# Design review: a minibinder against a Nocardiopsaceae N-acetyltransferase

A phenylalanine on a loop near the N terminus is the landmark of this site on the target, an N-acetyltransferase from Nocardiopsaceae. The starting design, an 89-residue minibinder, faces that loop with its β-strands.

Target sequence: MQEIVFPHIVTRAVRFASTAERSGEAVHDELSRHGLGGLPSRDVFASLWPKEFEGVAAQFLVEEPGSGRVGGYASLHSLNPLGRYVKCSVAADPEVLGSEGVAHAHALAVNYAFAMWNIRKVYFWVVDSGLPALRASGVEVHREGTLSEYVLDGERLRSARIFAVYREAWDADGAGYVRDAAAGRAA

Starting design: GKMEIEELVAESEEEFREKLKEFIEKNIDEETAQKFVDELDLNKVEESDNRDIRKISLEDEKGNKLFIFYMVDEETGDHLAVVFPYNKN

Co-folded model of the target and the binder:
Amino acid sequence: MQEIVFPHIVTRAVRFASTAERSGEAVHDELSRHGLGGLPSRDVFASLWPKEFEGVAAQFLVEEPGSGRVGGYASLHSLNPLGRYVKCSVAADPEVLGSEGVAHAHALAVNYAFAMWNIRKVYFWVVDSGLPALRASGVEVHREGTLSEYVLDGERLRSARIFAVYREAWDADGAGYVRDAAAGRAA
Amino acid sequence: GKMEIEELVAESEEEFREKLKEFIEKNIDEETAQKFVDELDLNKVEESDNRDIRKISLEDEKGNKLFIFYMVDEETGDHLAVVFPYNKN
């Protein structure tokens, strides 16, 4: 049975809030001003998040719902109607949002993308990492490739890993996870 | 100016209309809120999506614009919406 993909922006653990469109460097600087730790370096943001003046399809501050404290940022960018994909970038501080909030931030961003656009897949480009934040949803995550020595991060060249979440996997597992997370009445 | 995106959850259409009115009052004004809620036809939607999500646009002569992604969850009966308010400041 397929779940309906509704573009939820609030769960029990996170709230997506409106924000100005930002390049990757500006996202890093904004989150640093909020005192967030555990962020990717500014170089990683410059390389893998939107470039200055490139189109951003949607972006959000990620807030802790009780306090309103900013705990992260989500960006959906490089939307390609012909290739039927979008790129997703999420930075989330588990000290502000908790591990559940980090998971919800990633899941909400993917869910929003599938709800808003007729796309086949959502890409994540990350440095030397997997996507553990999506594990709680149970969604299958495909490793599409690796670009060796792609990101200059300080004095080291690091690999970029490319992951994709496909629509049918999201319909089967991810949409239900988000629906449950968003259900205020179920609490 | 730029206004907050909001998610609304209601247990009935009547409650949804009340919450939508309050949201518009907070973000624009009472006159616009009453007008938009009065003009809202939840059964008159754009044809581009035959799934259960309805996309509704409202606009007035002042340039206020409201986009609504709306559905009724068949399992729970909840009325769900994500609302994108715009105005020209």
């Amino acid at each position: 049975m397929q779940e309906i993909v509704f573009p939820h922006i609030v769960t029990r653990a996170v709230r997506f809030a409106s924000t100005a469109e930002r390049s990757g460097e500006a996202v890093h600087d904004e989150l640093s001003r909020h005192g967030l730790g555990g962020l990717p370096s500014r170089d990683v943001f410059a390389s893998l998040w939107p470039k200055e003046f490139e189109g951003v399809a949607a972006q959000f501050l990620v807030e802790e719902p009780g306090s309103g404290r900013v705990g992260g940022y989500a960006s959906l960018h490089s939307l390609n109607p012909l290739g039927r994909y979008v790129k997703c970038s999420v930075a989330a501080d588990p000290e502000v949002l908790g591990s559940e909030g980090v998971a919800h931030a990633h899941a909400l961003a993917v869910n929003y993308a599938f709800a808003m656009w007729n796309i086949r897949k959502v890409y994540f480009w990350v440095v030397d990492s997997g996507l553990p934040a999506l594990r709680a949803s149970g969604v299958e995550v495909h490793r599409e490739g690796t670009l060796s020595e792609y990101v200059l991060d300080g004095e080291r060249l690091r690999s970029a890993r490319i992951f994709a979440v496909y629509r049918e996997a999201w319909d089967a597992d991810g949409a239900g996870y988000v629906r449950d997370a968003a259900a205020g009445r179920a609490a | 100016g730029k206004m907050e995106i909001e998610e609304l959850v209601a247990e009935s259409e009547e409650e949804f209309r009340e919450k939508l009115k309050e949201f518009i009052e907070k973000n624009i004004d009472e006159e616009t809120a009453q007008k938009f809620v009065d003009e809202l036809d939840l059964n008159k939607v754009e044809e581009s999506d035959n799934r259960d999500i309805r996309k509704i646009s409202l606009e007035d002569e002042k340039g206020n614009k409201l986009f609504i992604f709306y559905m009724v969850d068949e399992e729970t009966g909840d009325h769900l919406a994500v609302v994108f308010p715009y105005n020209k400041n």

All structures and outcomes here are computed predictions, not measurements, and real binding may differ. Each mutant is built on and compared with the reference, meaning the best design so far. Edits are always in the binder.

## The first strand and its surroundings

Incorporating E7Q is predicted to reduce affinity. On the binder's first strand, E7 packs against target H8 and I9 and hydrogen-bonds to H8 and the backbone of I9 and V10. Glutamine still lies against target I9 and V10 but keeps only the bond to I9, suggesting that a carboxylate suits this cluster of hydrogen-bond donors better than an amide.

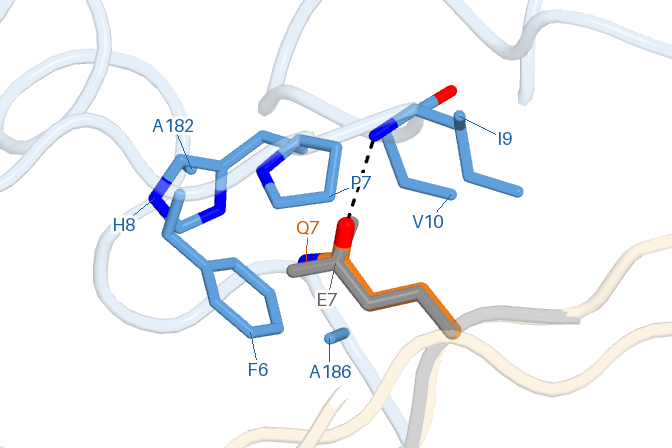
E7Q beside target H8, I9 and V10, with the old side chain in gray, the new one in orange and target residues in blue. Each close-up shows one of several predicted models, with close polar atoms joined by dashes; the description keeps to bonds found in a majority of the models.

Per the model, E6F with I53Y probably leaves recognition of the target intact. Binder position 6 gives up a salt bridge to target R15 and only grazes I9. In a binder loop, I53 rests on target I4 and F6, whereas tyrosine covers F6, P7 and A115 and bonds to the A115 backbone. Gain and loss may cancel, and neither edit is kept.

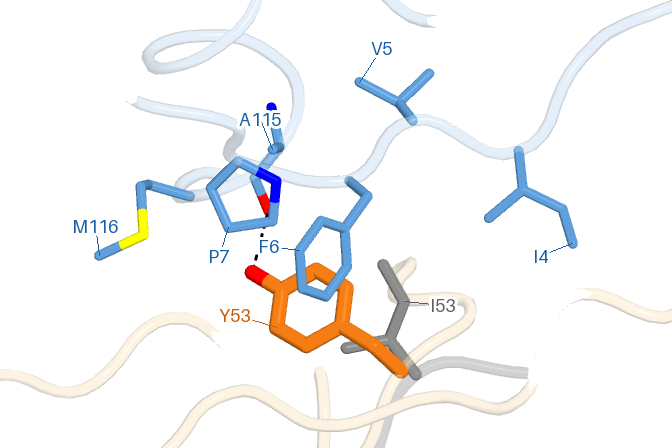
I53Y among target I4, F6, P7 and A115.

The M3E, E11D and S57T mutant is expected to bind the target better. The contacts do not explain why: binder E3 merely brushes target S18, while loop position 11 and second-strand position 57 make no lasting contact before or after. All three edits enter the reference.

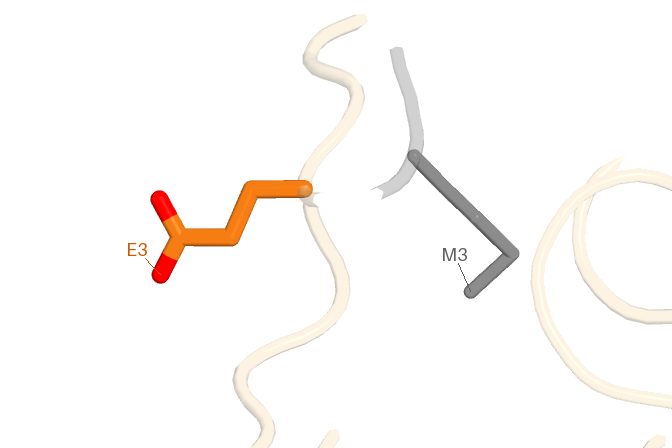
M3E, with no target residue near enough to be drawn.

Comparing I5L with the reference, the predicted advantage goes to the reference. Both first-strand residues touch target I9 and F60 and form a backbone hydrogen bond to S18, but leucine loses the packing against S18. The β-branched isoleucine may fit this strand better.

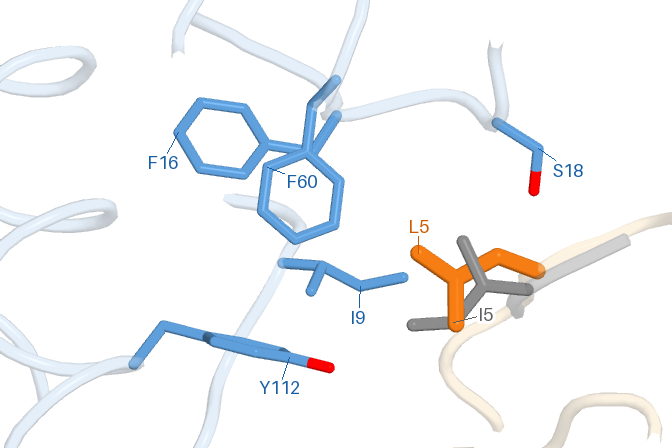
I5L near target I9, S18 and F60.

Combining E4D, E7Q and D52T yields a binder predicted to grip the target less firmly. Binder position 4 stays marginal, and loop position 52 lets go of target I4. Binder Q7 loses the glutamate's hydrogen bonds, along with the salt bridge to target R185 seen in this reference, and the pose shifts. This agrees with E7Q alone, though the other edits may contribute.

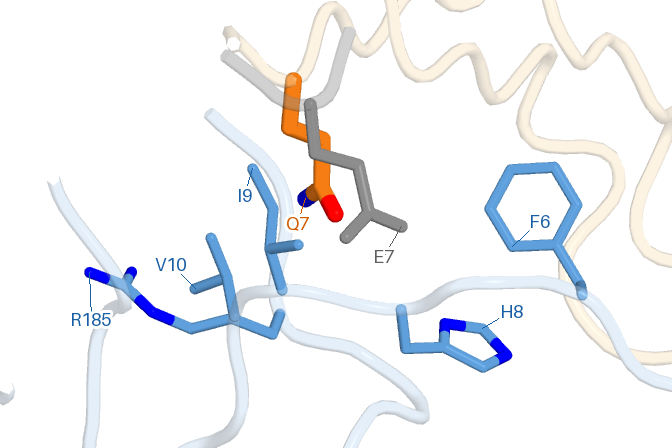
E7Q beside target H8, I9, V10 and R185.

## The sheet facing target F6

A81E is a large predicted loss for binding. This fourth-strand position only skims target F6 with either side chain. Elsewhere, binder I5 loses its hold on target S18 and binder F84 gains contact with target Y112, so the glutamate may act indirectly by disturbing how the sheet sits.

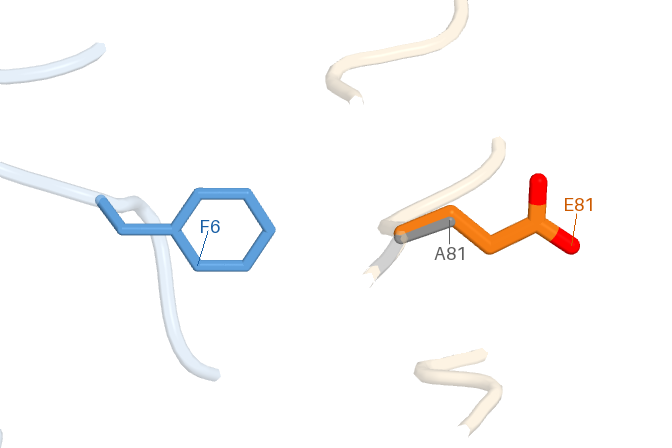
A81E near target F6.

Incorporating L80K is expected to reduce affinity sharply. Lysine still meets target F6 from the fourth strand, but binder D73 and E75 lose their salt bridges to target R179. A charged side chain is probably a poorer cover for the aromatic ring, and it may also disturb those acids.

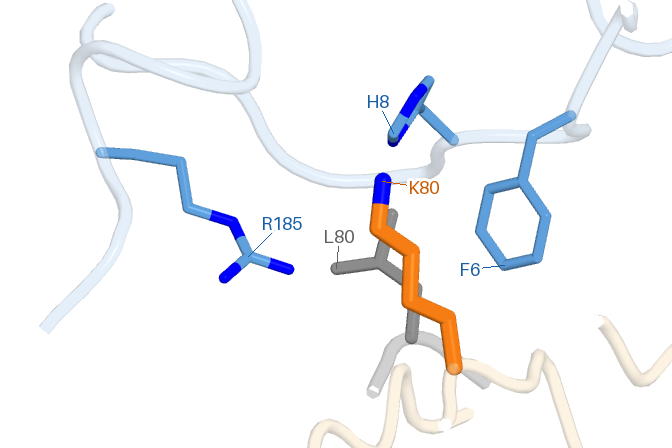
L80K with target F6, H8 and R185.

Per the model, M71Y with V82D probably impairs recognition of the target severely. Third-strand position 71 keeps its contacts with target I4 and F6, and fourth-strand position 82 keeps F6 and adds P7. Burying aspartate against these nonpolar residues is a plausible cost, although the edits are not separated.

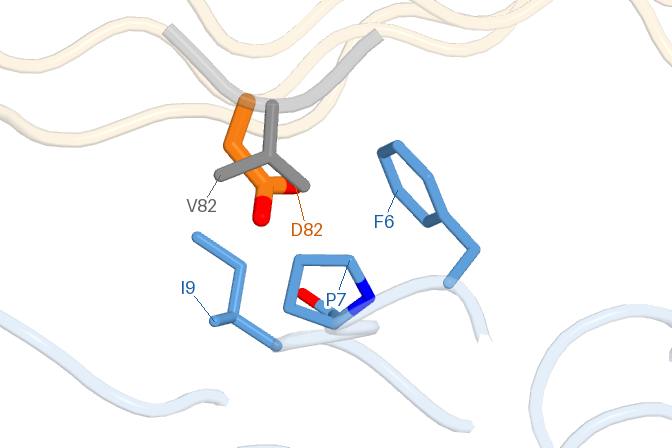
V82D against target F6, P7 and I9.

## The first strand near target R15 and R185

The E6D mutant is predicted to bind about as well as the reference and is not kept. Binder E6 only grazes target I9 in this reference, while aspartate forms a salt bridge with target R15. As with the mutant containing E6F, that bridge seems to matter little.

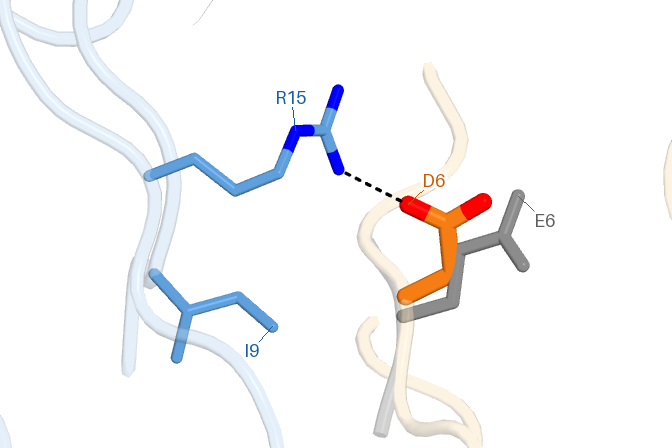
E6D with target I9 and R15.

With E3M, E7Q and V9I set against the reference, predicted binding favors the reference by a wide margin. Binder position 3 still just brushes target S18, and position 9 extends its packing from target R185 to G184 and A186. Binder Q7 bonds to the backbone of target I9, R185 and A187, but loses the bonds to H8 and V10 and the R185 salt bridge. Binder I5 also stops packing against target S18. The added contact with the target's tail evidently does not compensate.

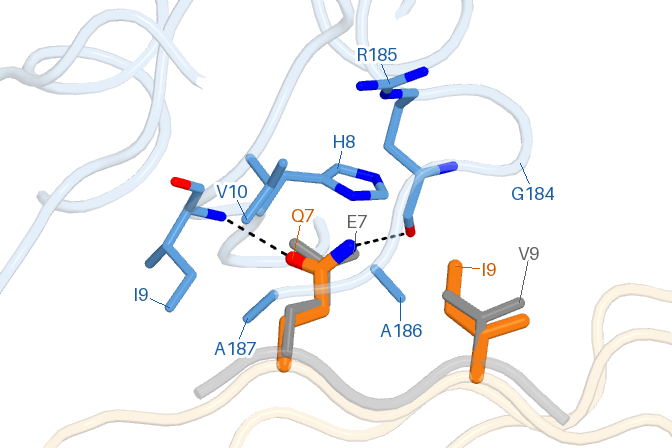
E7Q and V9I beside target H8 to V10 and G184 to A187.

## The third and fourth strands

F69N yields a binder modelled to grip the target about as firmly, and the reference stands. Binder F69, on the third strand, lies against target P7 and M116, and asparagine keeps only M116. Binder D49 gains contacts with target W117 and N118, binder I5 trades target F60 for A17, and binder I53 leaves target I4. The ring appears dispensable.

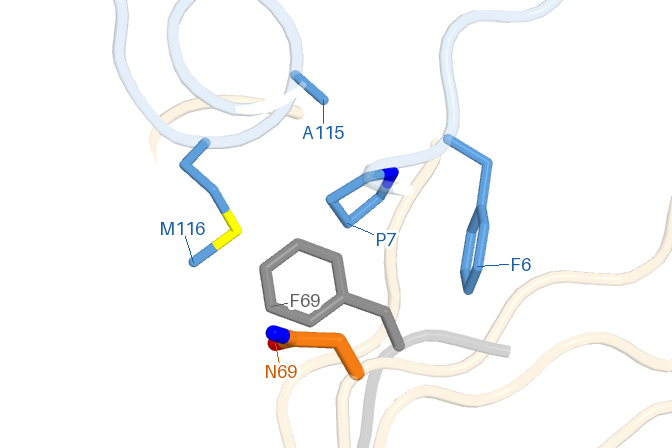
F69N near target F6, P7, A115 and M116.

Together, Y70M, M71W and L80W are a large predicted loss for binding. In the reference, binder Y70 skims target F6, while M71 and L80 press against it. The mutant cannot be placed reliably, so its contacts are unknown, though the tryptophans may overcrowd this surface.

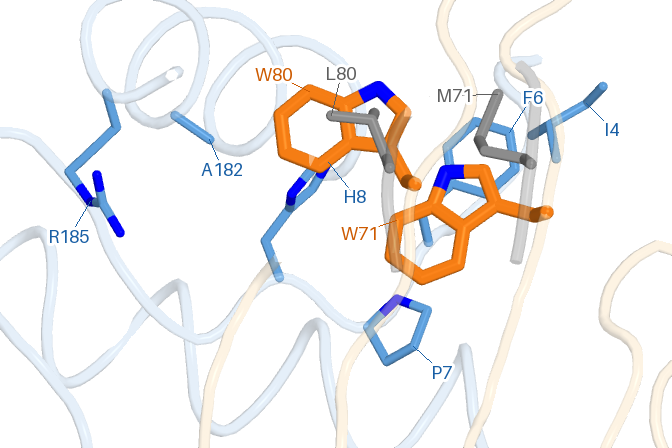
M71W and L80W with target I4, F6, H8 and R185.

Incorporating M71Y with L80Q is predicted to reduce affinity. Both positions still touch target F6, yet binder I5 loses its packing against target S18, and binder E7 loses its packing against target H8 and its bond to V10. More polar side chains over the ring may unsettle the first strand.

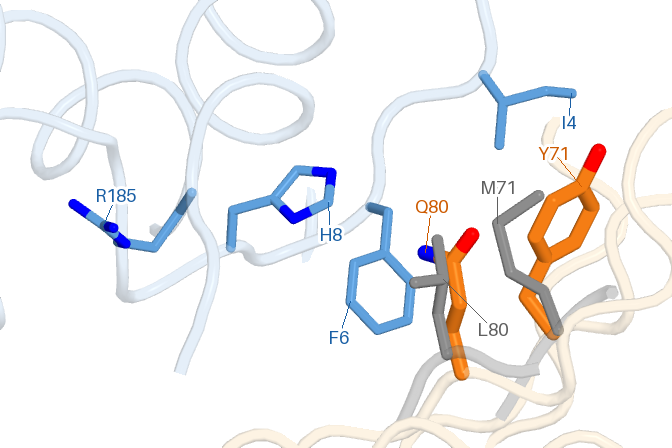
M71Y and L80Q around target I4, F6 and H8.

Per the model, F69A probably enhances recognition of the target, and it joins the reference. Alanine gives up the ring's packing against target P7 and M116 and only grazes F6 and P7. Binder R51 now reaches target V5 and binder D49 reaches target N118, while binder D52 and I53 leave target I4. Binder I5 again trades target F60 for A17. A side chain smaller than either phenylalanine or asparagine may let the binder's loop settle more favorably.

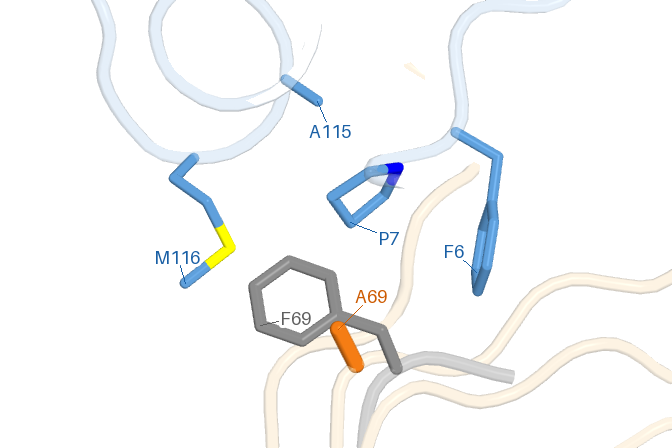
F69A facing target F6, P7, A115 and M116.

## The binder's R51 loop and the edges of the interface

The R51G, F67L and F84K mutant is expected to bind far worse. Glycine removes the arginine's packing against target V5, its bond to the F114 backbone and its salt bridge with D171. Binder L67 scarcely reaches target M116, where the phenylalanine packs, and binder K84 loses a faint contact with target Y112. Binder I53 and K55 also release target A115. The losses at positions 51 and 67 are the likeliest causes, but neither is isolated.

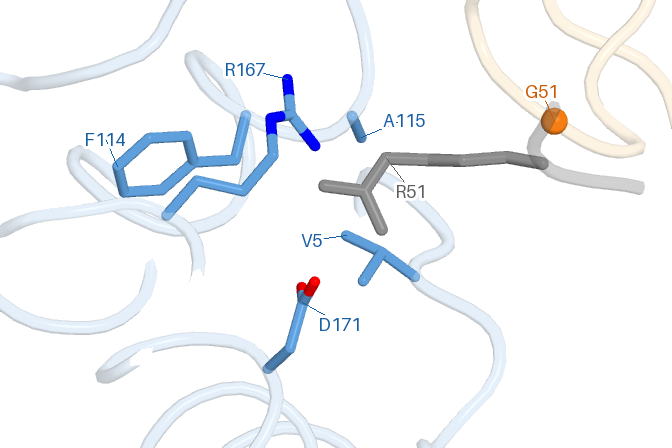
R51G with target V5, F114, R167 and D171.

Between E3M and the reference, the computed advantage lies with the reference. Binder E3 now makes a backbone hydrogen bond to target S18, which methionine reduces to a glancing contact. This reversal suggests that M3E contributes to the earlier gain, perhaps by positioning the start of the strand.

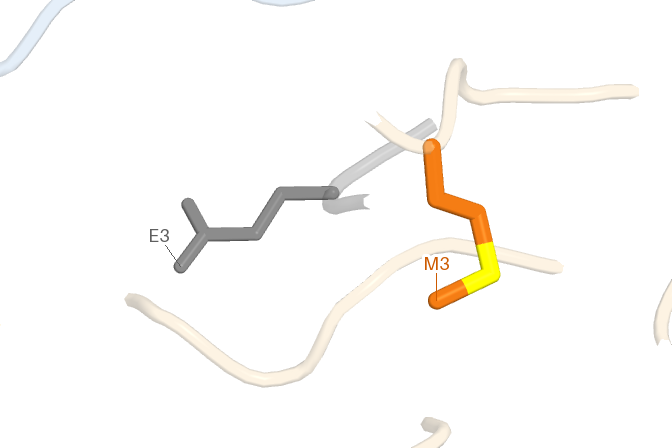
E3M, with no target residue close enough to appear.

F84K with P85V yields a binder predicted to grip the target more firmly, and both edits are carried forward. Neither new fourth-strand residue makes a lasting target contact. Binder V82 gains target I9, while binder K55 loses its bond to target A115. The contacts offer no clear explanation, though replacing proline with valine may make the strand more regular.

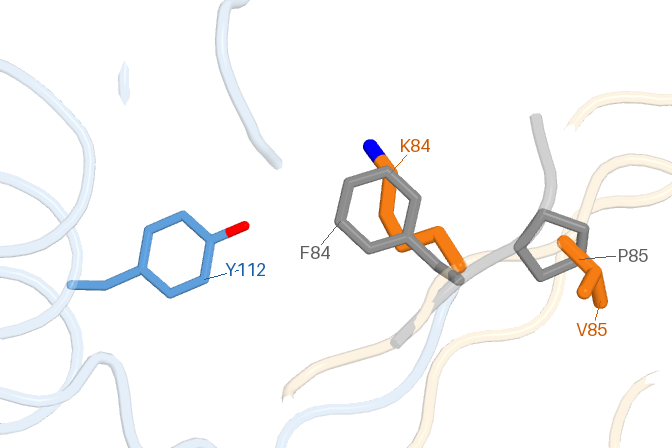
F84K and P85V near target Y112.

The combination of I5T, A69L and D73Q is a large loss for modelled binding. The binder adopts a different pose, in which T5 meets target F60 and Y112 in place of I9, A17 and S18. Binder L69 makes no lasting contact, and Q73 loses the aspartate's packing against target I4 and its salt bridge with R179. Any of these edits could drive the move.

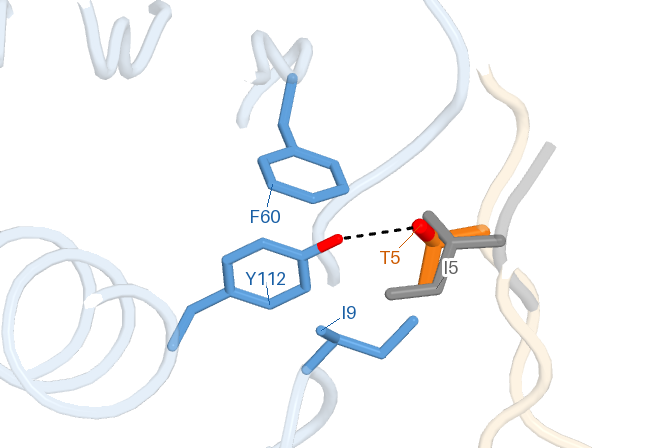
I5T near target I9, F60 and Y112, with the old binder laid onto the new pose.

## The interface as a whole

The best design carries M3E, E11D, S57T, F69A, F84K and P85V. It is predicted to bind far better than the starting design, with a confidently modelled interface.

Final design: GKEEIEELVADSEEEFREKLKEFIEKNIDEETAQKFVDELDLNKVEESDNRDIRKITLEDEKGNKLFIAYMVDEETGDHLAVVKVYNKN

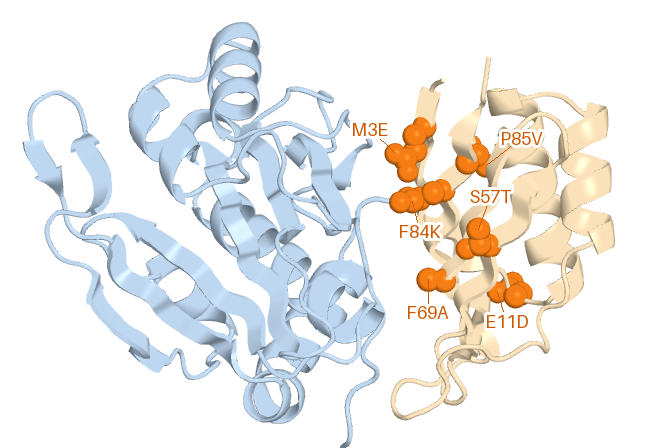
The final complex, with the target in pale blue, the binder in pale orange and side chains that differ from the start as orange spheres.

The predictions favor a nonpolar bed of moderate size for target F6, formed by binder M71, L80 and V82, with alanine at positions 69 and 81. On the first strand, they favor glutamate at position 3, isoleucine at 5 against target I9, A17 and S18, and glutamate at 7 for target H8, R185 and the backbone of I9 and V10.

Around this core, the favored design pairs binder R51 with target D171, binder F67 and K55 with target M116, and binder D73 and E75 with target R179, although none of these is tested alone. Binder position 6 appears tolerant. The predictions disfavor glutamine at 7, leucine at 5, glutamate at 81, and combinations that bring charged, polar or very bulky side chains onto target F6.